Substitutions in a nanobody directed at a Bacteroidaceae peptidase-domain protein

The target is a peptidase S24/S26A/S26B/S26C domain-containing protein from Bacteroidaceae, possibly represented by a single domain: MKTNLLAFKVTGDSMDDGTRSSFEPGDKLIVQPFSIGDFRNSIGNDLNSFWVIEMKKGVLVRQIVEYANDTIKCHPLNSSEQYTDTFIEIENIVKMYRVMQLQRKPIRYGE

The starting binder is a nanobody: EVQLVESGGGVVQPGGSLRLSCAASGFTFSSYVMYWYRQAAGIERELIAAISSSGSPWYVDSVKGRFTISRDNSENTMYLQMNSLRAEDTGLYYCARDDGDLRSLGGDEGSGKSWGQGTLVTVSS

Backbone model:
Amino acid sequence: MKTNLLAFKVTGDSMDDGTRSSFEPGDKLIVQPFSIGDFRNSIGNDLNSFWVIEMKKGVLVRQIVEYANDTIKCHPLNSSEQYTDTFIEIENIVKMYRVMQLQRKPIRYGE
Amino acid sequence: EVQLVESGGGVVQPGGSLRLSCAASGFTFSSYVMYWYRQAAGIERELIAAISSSGSPWYVDSVKGRFTISRDNSENTMYLQMNSLRAEDTGLYYCARDDGDLRSLGGDEGSGKSWGQGTLVTVSS
């Protein structure tokens, strides 16, 4: 069964490393939703992938670089000092969305 | 209002041991992942250890087997036991907490850290 994809708009710059392959404010991320159970079962074989992480009061976008003891190590691509790796315990996560595609609008004439 | 105060640094010989403490106040300590960083002269701060709210530890490879992170939630204190110290362990050691409450994030603003003042560890022969 094919899972419906969703779109998330990037609002901050924590995933902007200055390259075109990173995520800039205004970018659209096409994501596949994962239940927490499916996430637990798959993430150990999918490290270094990019995720939208839904918490109770908001979302963040991160690369997941480690998983152990029901805890993920979340890495922001932006190397500025204000952004640092954060460990998130899975029990605090509402839902996970795997980033499948980055869509960035070109300059548009006539709009 | 968040306060993190490190202590226990000092001068030791290679192979020696130190135990660092981080006393926390101004927040619900037991609800946060806590971190140890170190900073050698001329180098950016390096994350060396973290401990989840439930006590699960993480270590960077260079300190695995030598350092032990722990916490006592009843005393609002985190510890770093450092054994088999080496010259390259010299630096300022900081405890840290995430700036934002990750349960209440809106965007990326909560991904920085609140830092203590640091405690100096010098390993010299």

Numbering is sequential along each chain, with no antibody scheme applied. All structures, and all gains, losses or unchanged outcomes, are computed rather than measured.

At the starting site, target Phe87 lies against binder Val33 and Tyr35 of CDR1 and Ala50 and Trp58 of CDR2. Binder Trp58 also hydrogen-bonds to target Glu66, and binder Ser53 to target Glu89. CDR3 reaches target Ser14, Arg62 and the loop from Gln82 to Asp85.

The first candidate, with proline in place of binder Ser104 and isoleucine in place of Lys113, ranks far lower than the starting design. No reliable complex emerges. Isoleucine cannot reproduce the lysine's hydrogen bonds to target Thr84 and the Asp85 backbone, and proline may constrain CDR3, but the effects cannot be separated.

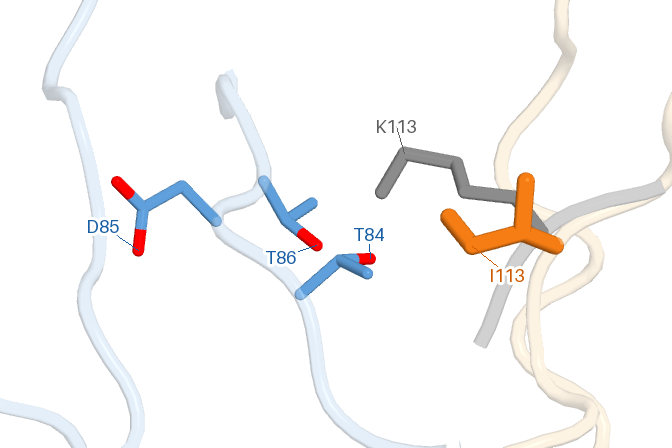
Isoleucine (new, orange) in place of binder Lys113 (old, gray) is overlaid on the earlier pose beside target Thr84, Asp85 and Thr86 (blue). The close-ups each come from a single predicted structure, whose polar contacts are dashed; the description keeps to bonds found in a majority of the models.

Asparagine in place of both binder Ser53 and Asp98 is strongly disfavored by the calculation. The serine hydrogen-bonds to target Glu89, whereas the CDR3 aspartate only grazes target Thr86. The candidate cannot be placed with confidence, and either change could be responsible.

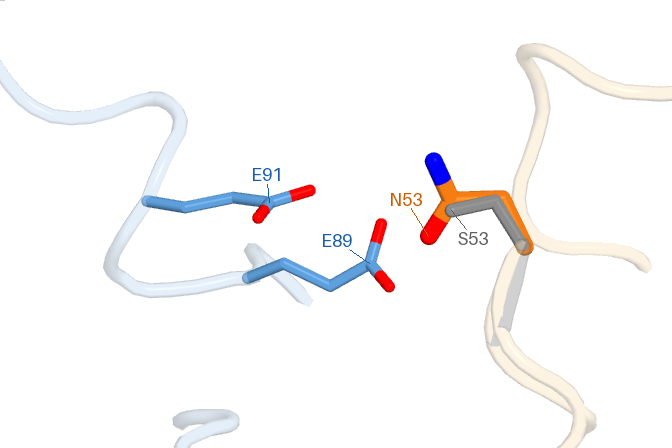
Asparagine in place of binder Ser53 is overlaid on the earlier pose near target Glu89 and Glu91.

Histidine in place of binder Ser104, with arginine in place of Leu105, is predicted to strengthen binding. These CDR3 positions make only glancing contacts before and after, but neighboring Gly106 gains a backbone hydrogen bond to target Thr11. The benefit may therefore come from how the loop settles. This candidate becomes the current lead.

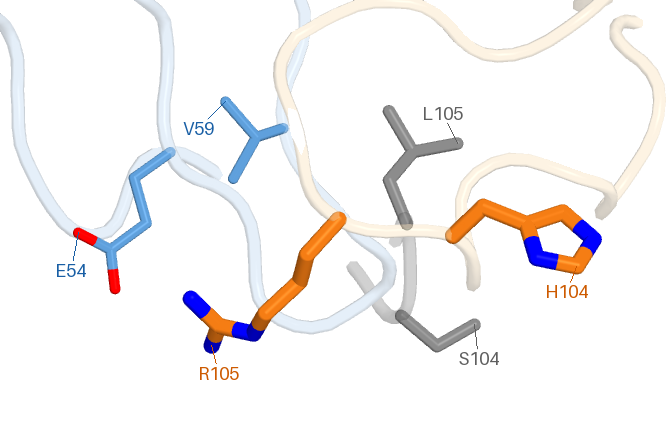
Binder His104 and Arg105 appear near target Glu54 and Val59, with the old binder overlaid on the new pose.

Histidine in place of binder Ser53 ranks far below the current lead. The ring hydrogen-bonds to target Glu89 and Glu91, and binder Ser52 and Ser54 gain bonds to that same Glu89, but the backbone bond from position 53 disappears. A small residue may fit this turn better, although the contacts alone do not explain so large a drop.

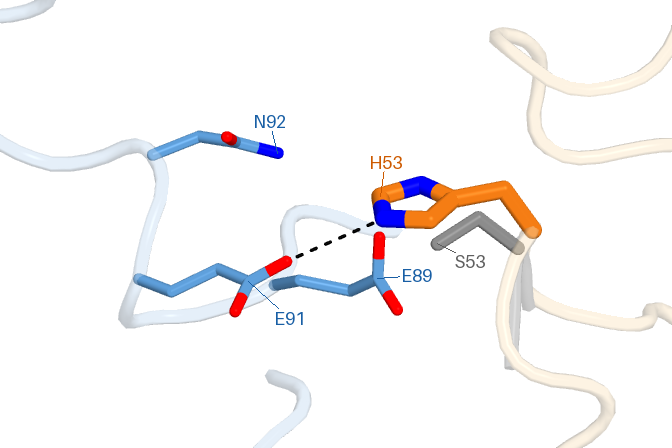
Histidine in place of binder Ser53 is shown with target Glu89, Glu91 and Asn92.

The calculation disfavors isoleucine in place of binder Gly107. The glycine's backbone bond to target Val61 gives way to bonds with target Thr11 and Gly12, and the new side chain rests against target Phe8, Lys9, Val59 and Val61. Binder Gly106 loses its bond to target Thr11. Added packing apparently does not repay the rearranged backbone pairing.

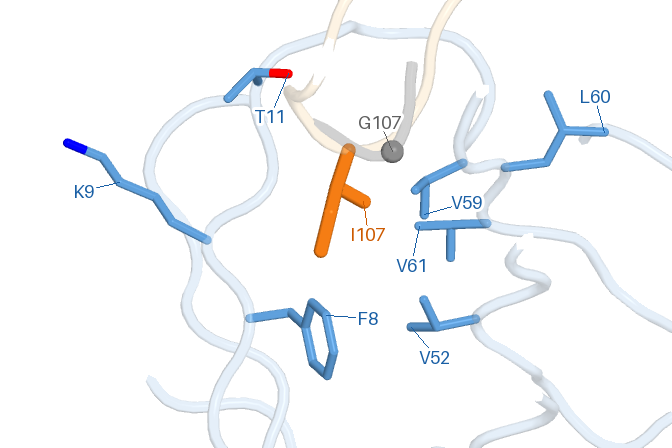
Isoleucine in place of binder Gly107 is shown with target Phe8, Lys9, Thr11, Val59 and Val61.

Isoleucine in place of binder Tyr35, with threonine in place of Ser53, is predicted to weaken binding greatly. No dependable pose results. The tyrosine lies against target Phe87 and hydrogen-bonds to its backbone, a dual role that isoleucine cannot fill. Threonine's extra methyl group may also crowd target Glu89.

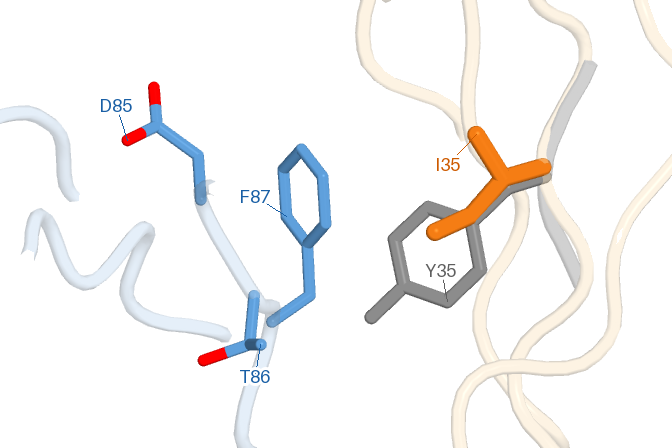
Isoleucine in place of binder Tyr35 is shown with target Asp85, Thr86 and Phe87.

A candidate with aspartate in place of binder Glu109 and arginine in place of Lys113 ranks much lower, and its placement is uncertain. In the current lead, the glutamate only brushes target Leu60 and Arg62, while the lysine bonds to target Thr84 and Asp85. Both substitutions preserve charge, suggesting that length or shape matters at one or both positions.

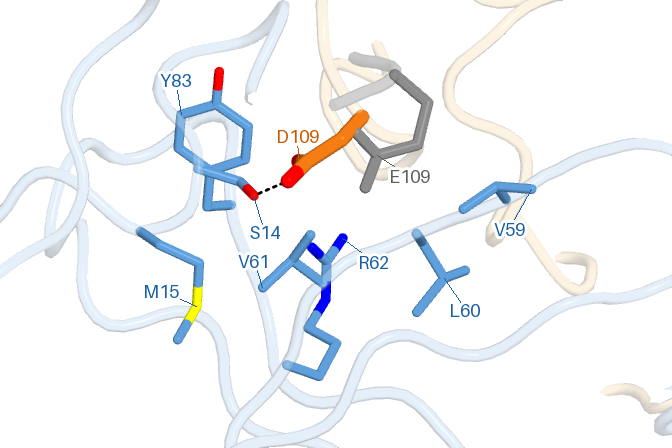
Aspartate in place of binder Glu109 is shown with target Ser14, Leu60, Arg62 and Tyr83.

Tyrosine in place of binder Asp108 is favored by the calculation. The aspartate touches target Gly12 and hydrogen-bonds to Ser14, whereas the ring lies along target Lys57 to Leu60 in a shifted pose. Binder Asp101 gains a salt bridge to target Lys57, binder Leu102 meets target Tyr83, and binder Glu109 bonds to the target Gly12 backbone. The broad aromatic surface and these new contacts seem to outweigh the loss of bonds from binder Gly106 and Ser111. The substitution joins the current lead.

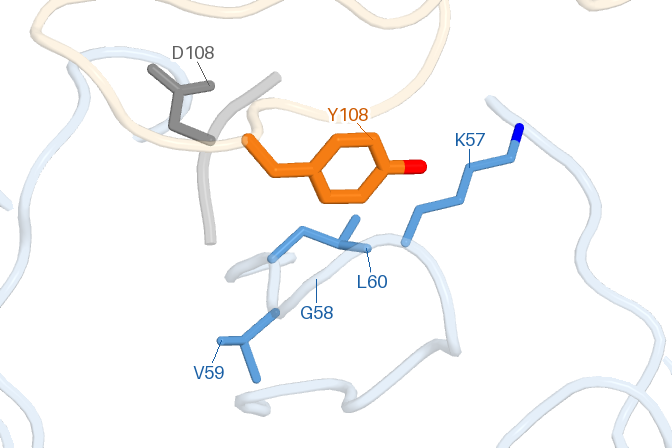
Tyrosine in place of binder Asp108 appears beside target Lys57 to Leu60, with the old binder overlaid on the new pose.

Predicted binding weakens sharply with histidine in place of binder Leu102 and glutamine in place of Lys113. The leucine's contact with target Tyr83 and the lysine's bonds to target Thr84 and Asp85 are both at stake. Without a credible complex, their contributions remain unresolved.

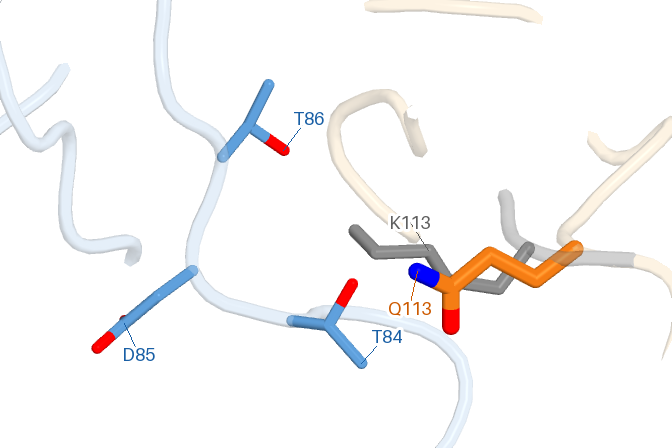
Glutamine in place of binder Lys113 is overlaid on the earlier pose near target Thr84, Asp85 and Thr86.

Asparagine in place of binder Tyr108, with glycine in place of Glu109, ranks lower. The ring's packing along target Lys57 to Leu60 is lost, as are the glutamate's hydrogen bonds to the target loop from Gly12 to Ser14. As the pose moves, the asparagine bonds to that loop's backbone, perhaps replacing part of the glutamate's role.

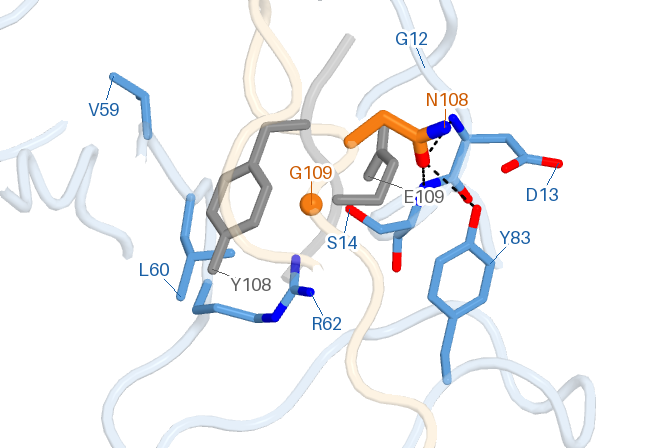
Asparagine and glycine in place of binder Tyr108 and Glu109 are shown with target Gly12 to Ser14, Arg62 and Tyr83.

Asparagine in place of binder Arg105 is predicted to weaken binding. The arginine has no persistent target contact, and the asparagine merely skims target Thr11. However, the pose changes, removing the salt bridge from binder Asp101 and contacts made by binder Leu102 and Glu109. Arginine may support the CDR3 arrangement indirectly.

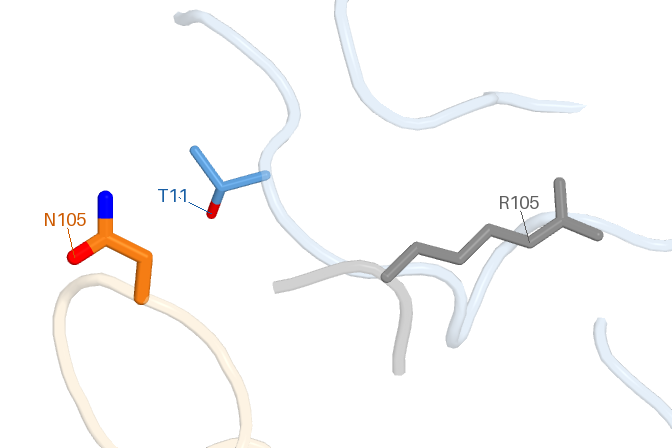
Asparagine in place of binder Arg105 appears near target Thr11, with the old binder overlaid on the new pose.

The calculation strongly disfavors threonine in place of binder Tyr35 together with aspartate in place of Gly107, and finds no convincing pose. Threonine is probably too short to engage target Phe87 as tyrosine does. The glycine scarcely meets target Thr11, but its flexibility may matter. Neither effect is isolated.

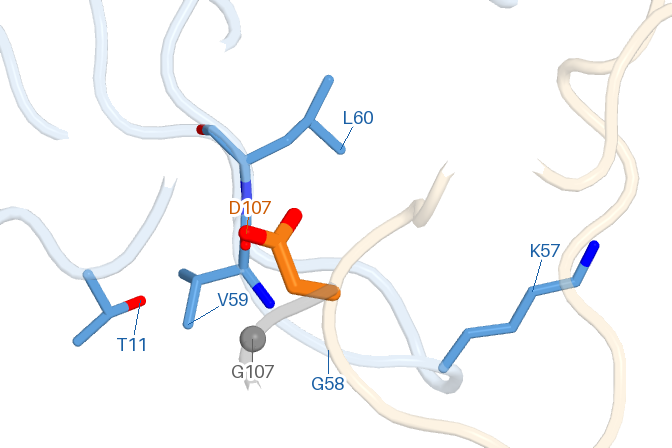
Aspartate in place of binder Gly107 is overlaid on the earlier pose near target Thr11 and Lys57 to Leu60.

Glycine in place of binder Glu109, now alone, ranks far lower. The hydrogen bonds to target Gly12, Asp13, Ser14 and Arg62 vanish, and in the altered pose binder Tyr108 loses its packing against target Lys57 and Gly58. The target loop's backbone amides and serine hydroxyl plausibly suit a carboxylate, despite the nearby charge of Asp13. The milder loss when binder Asn108 accompanies this glycine is consistent with partial compensation.

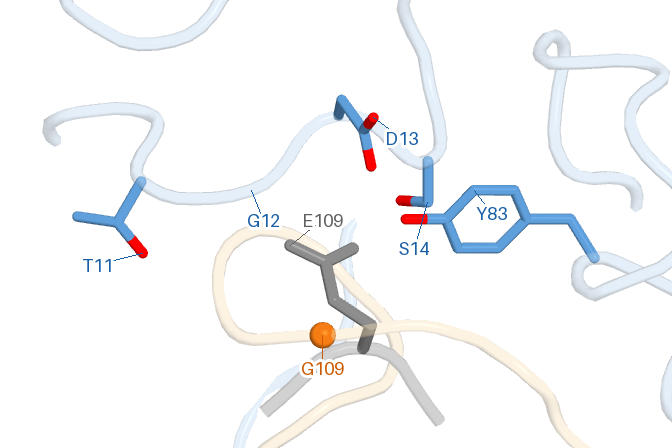
Glycine in place of binder Glu109 is shown with target Thr11 to Ser14 and Tyr83.

Histidine in place of binder Asp98 is predicted to weaken binding greatly, leaving no trustworthy pose. The aspartate's faint contacts with target Thr86 and Phe87 do not explain this. It may instead help shape the base of CDR3.

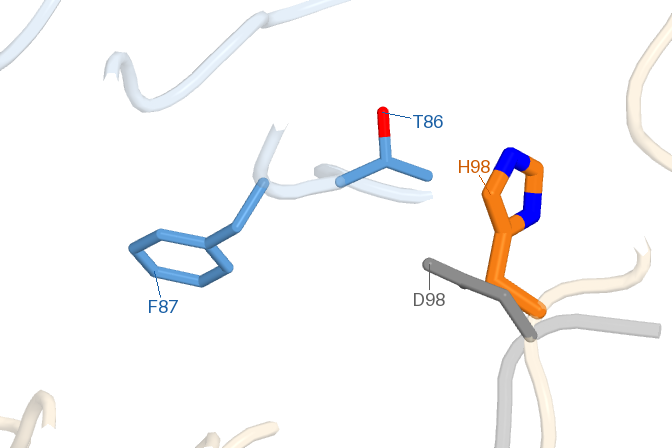
Histidine in place of binder Asp98 is shown with target Thr86 and Phe87.

Tyrosine in place of binder Ser52 is heavily disfavored. The serine sits against target Glu89, while the ring meets target Thr71 and Phe87. The binder shifts, and its CDR3 loses contacts with target Lys57 and Tyr83, suggesting that bulk in CDR2 disturbs other parts of the interface.

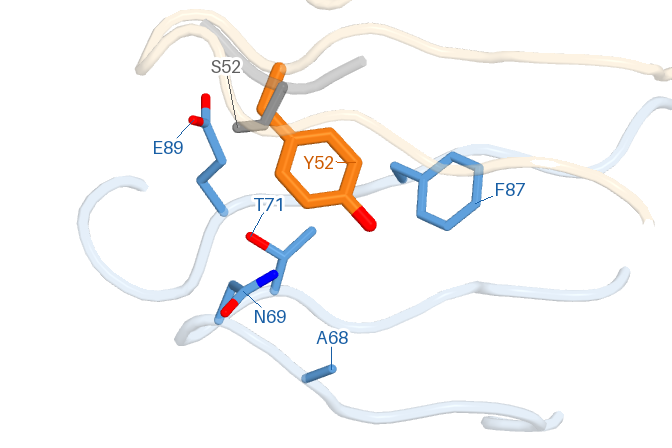
Tyrosine in place of binder Ser52 is shown with target Asn69, Thr71, Phe87 and Glu89.

Threonine in place of both binder Asp98 and Lys113 ranks much lower, with no well-defined complex. Threonine probably lacks the lysine's reach toward target Thr84 and Asp85. The aspartate makes little contact, but its sensitivity to histidine suggests that it could also contribute.

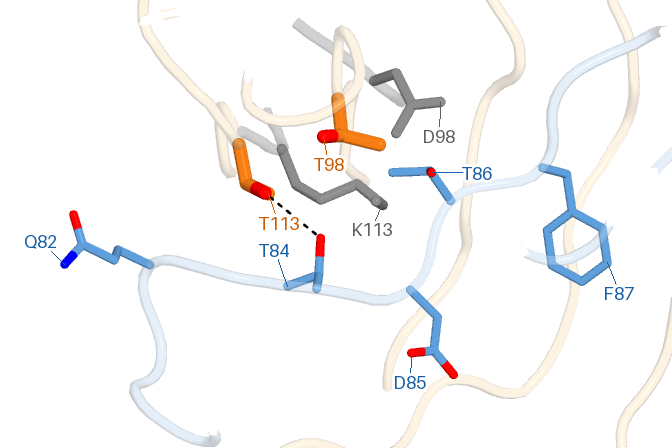
Threonines in place of binder Asp98 and Lys113 are overlaid on the earlier pose near target Gln82 and Thr84 to Phe87.

The best design overall carries His104, Arg105 and Tyr108. It ranks higher than the start, and its interface is predicted with moderate confidence. Its sequence is: EVQLVESGGGVVQPGGSLRLSCAASGFTFSSYVMYWYRQAAGIERELIAAISSSGSPWYVDSVKGRFTISRDNSENTMYLQMNSLRAEDTGLYYCARDDGDLRHRGGYEGSGKSWGQGTLVTVSS

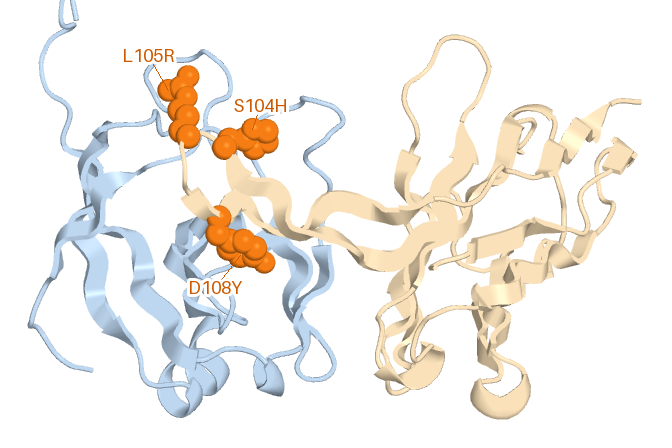
The final complex shows the target in pale blue and the binder in pale orange, with side chains that differ from the start as orange spheres.

The predictions favor a binder that surrounds target Phe87 with aromatic, hydrogen-bonding side chains, here Tyr35 and the untested Trp58, and keeps small serines at positions 52 and 53 beside target Glu89. In CDR3, they favor tyrosine at 108 along target Lys57 to Leu60 and glutamate at 109 against target Gly12 to Ser14. Support comes from binder Asp101 pairing with target Lys57, binder Leu102 against target Tyr83, and binder His104 bonding to target Gln82 and Tyr83. Binder Lys113 appears worth keeping for target Thr84 and Asp85, although it, like Tyr35, is only ever changed alongside another residue.

The predictions argue against bulk at binder positions 52, 53 and 107, against removing the side chain at 109, and against treating binder Asp98 or Arg105 as dispensable because they make little direct contact.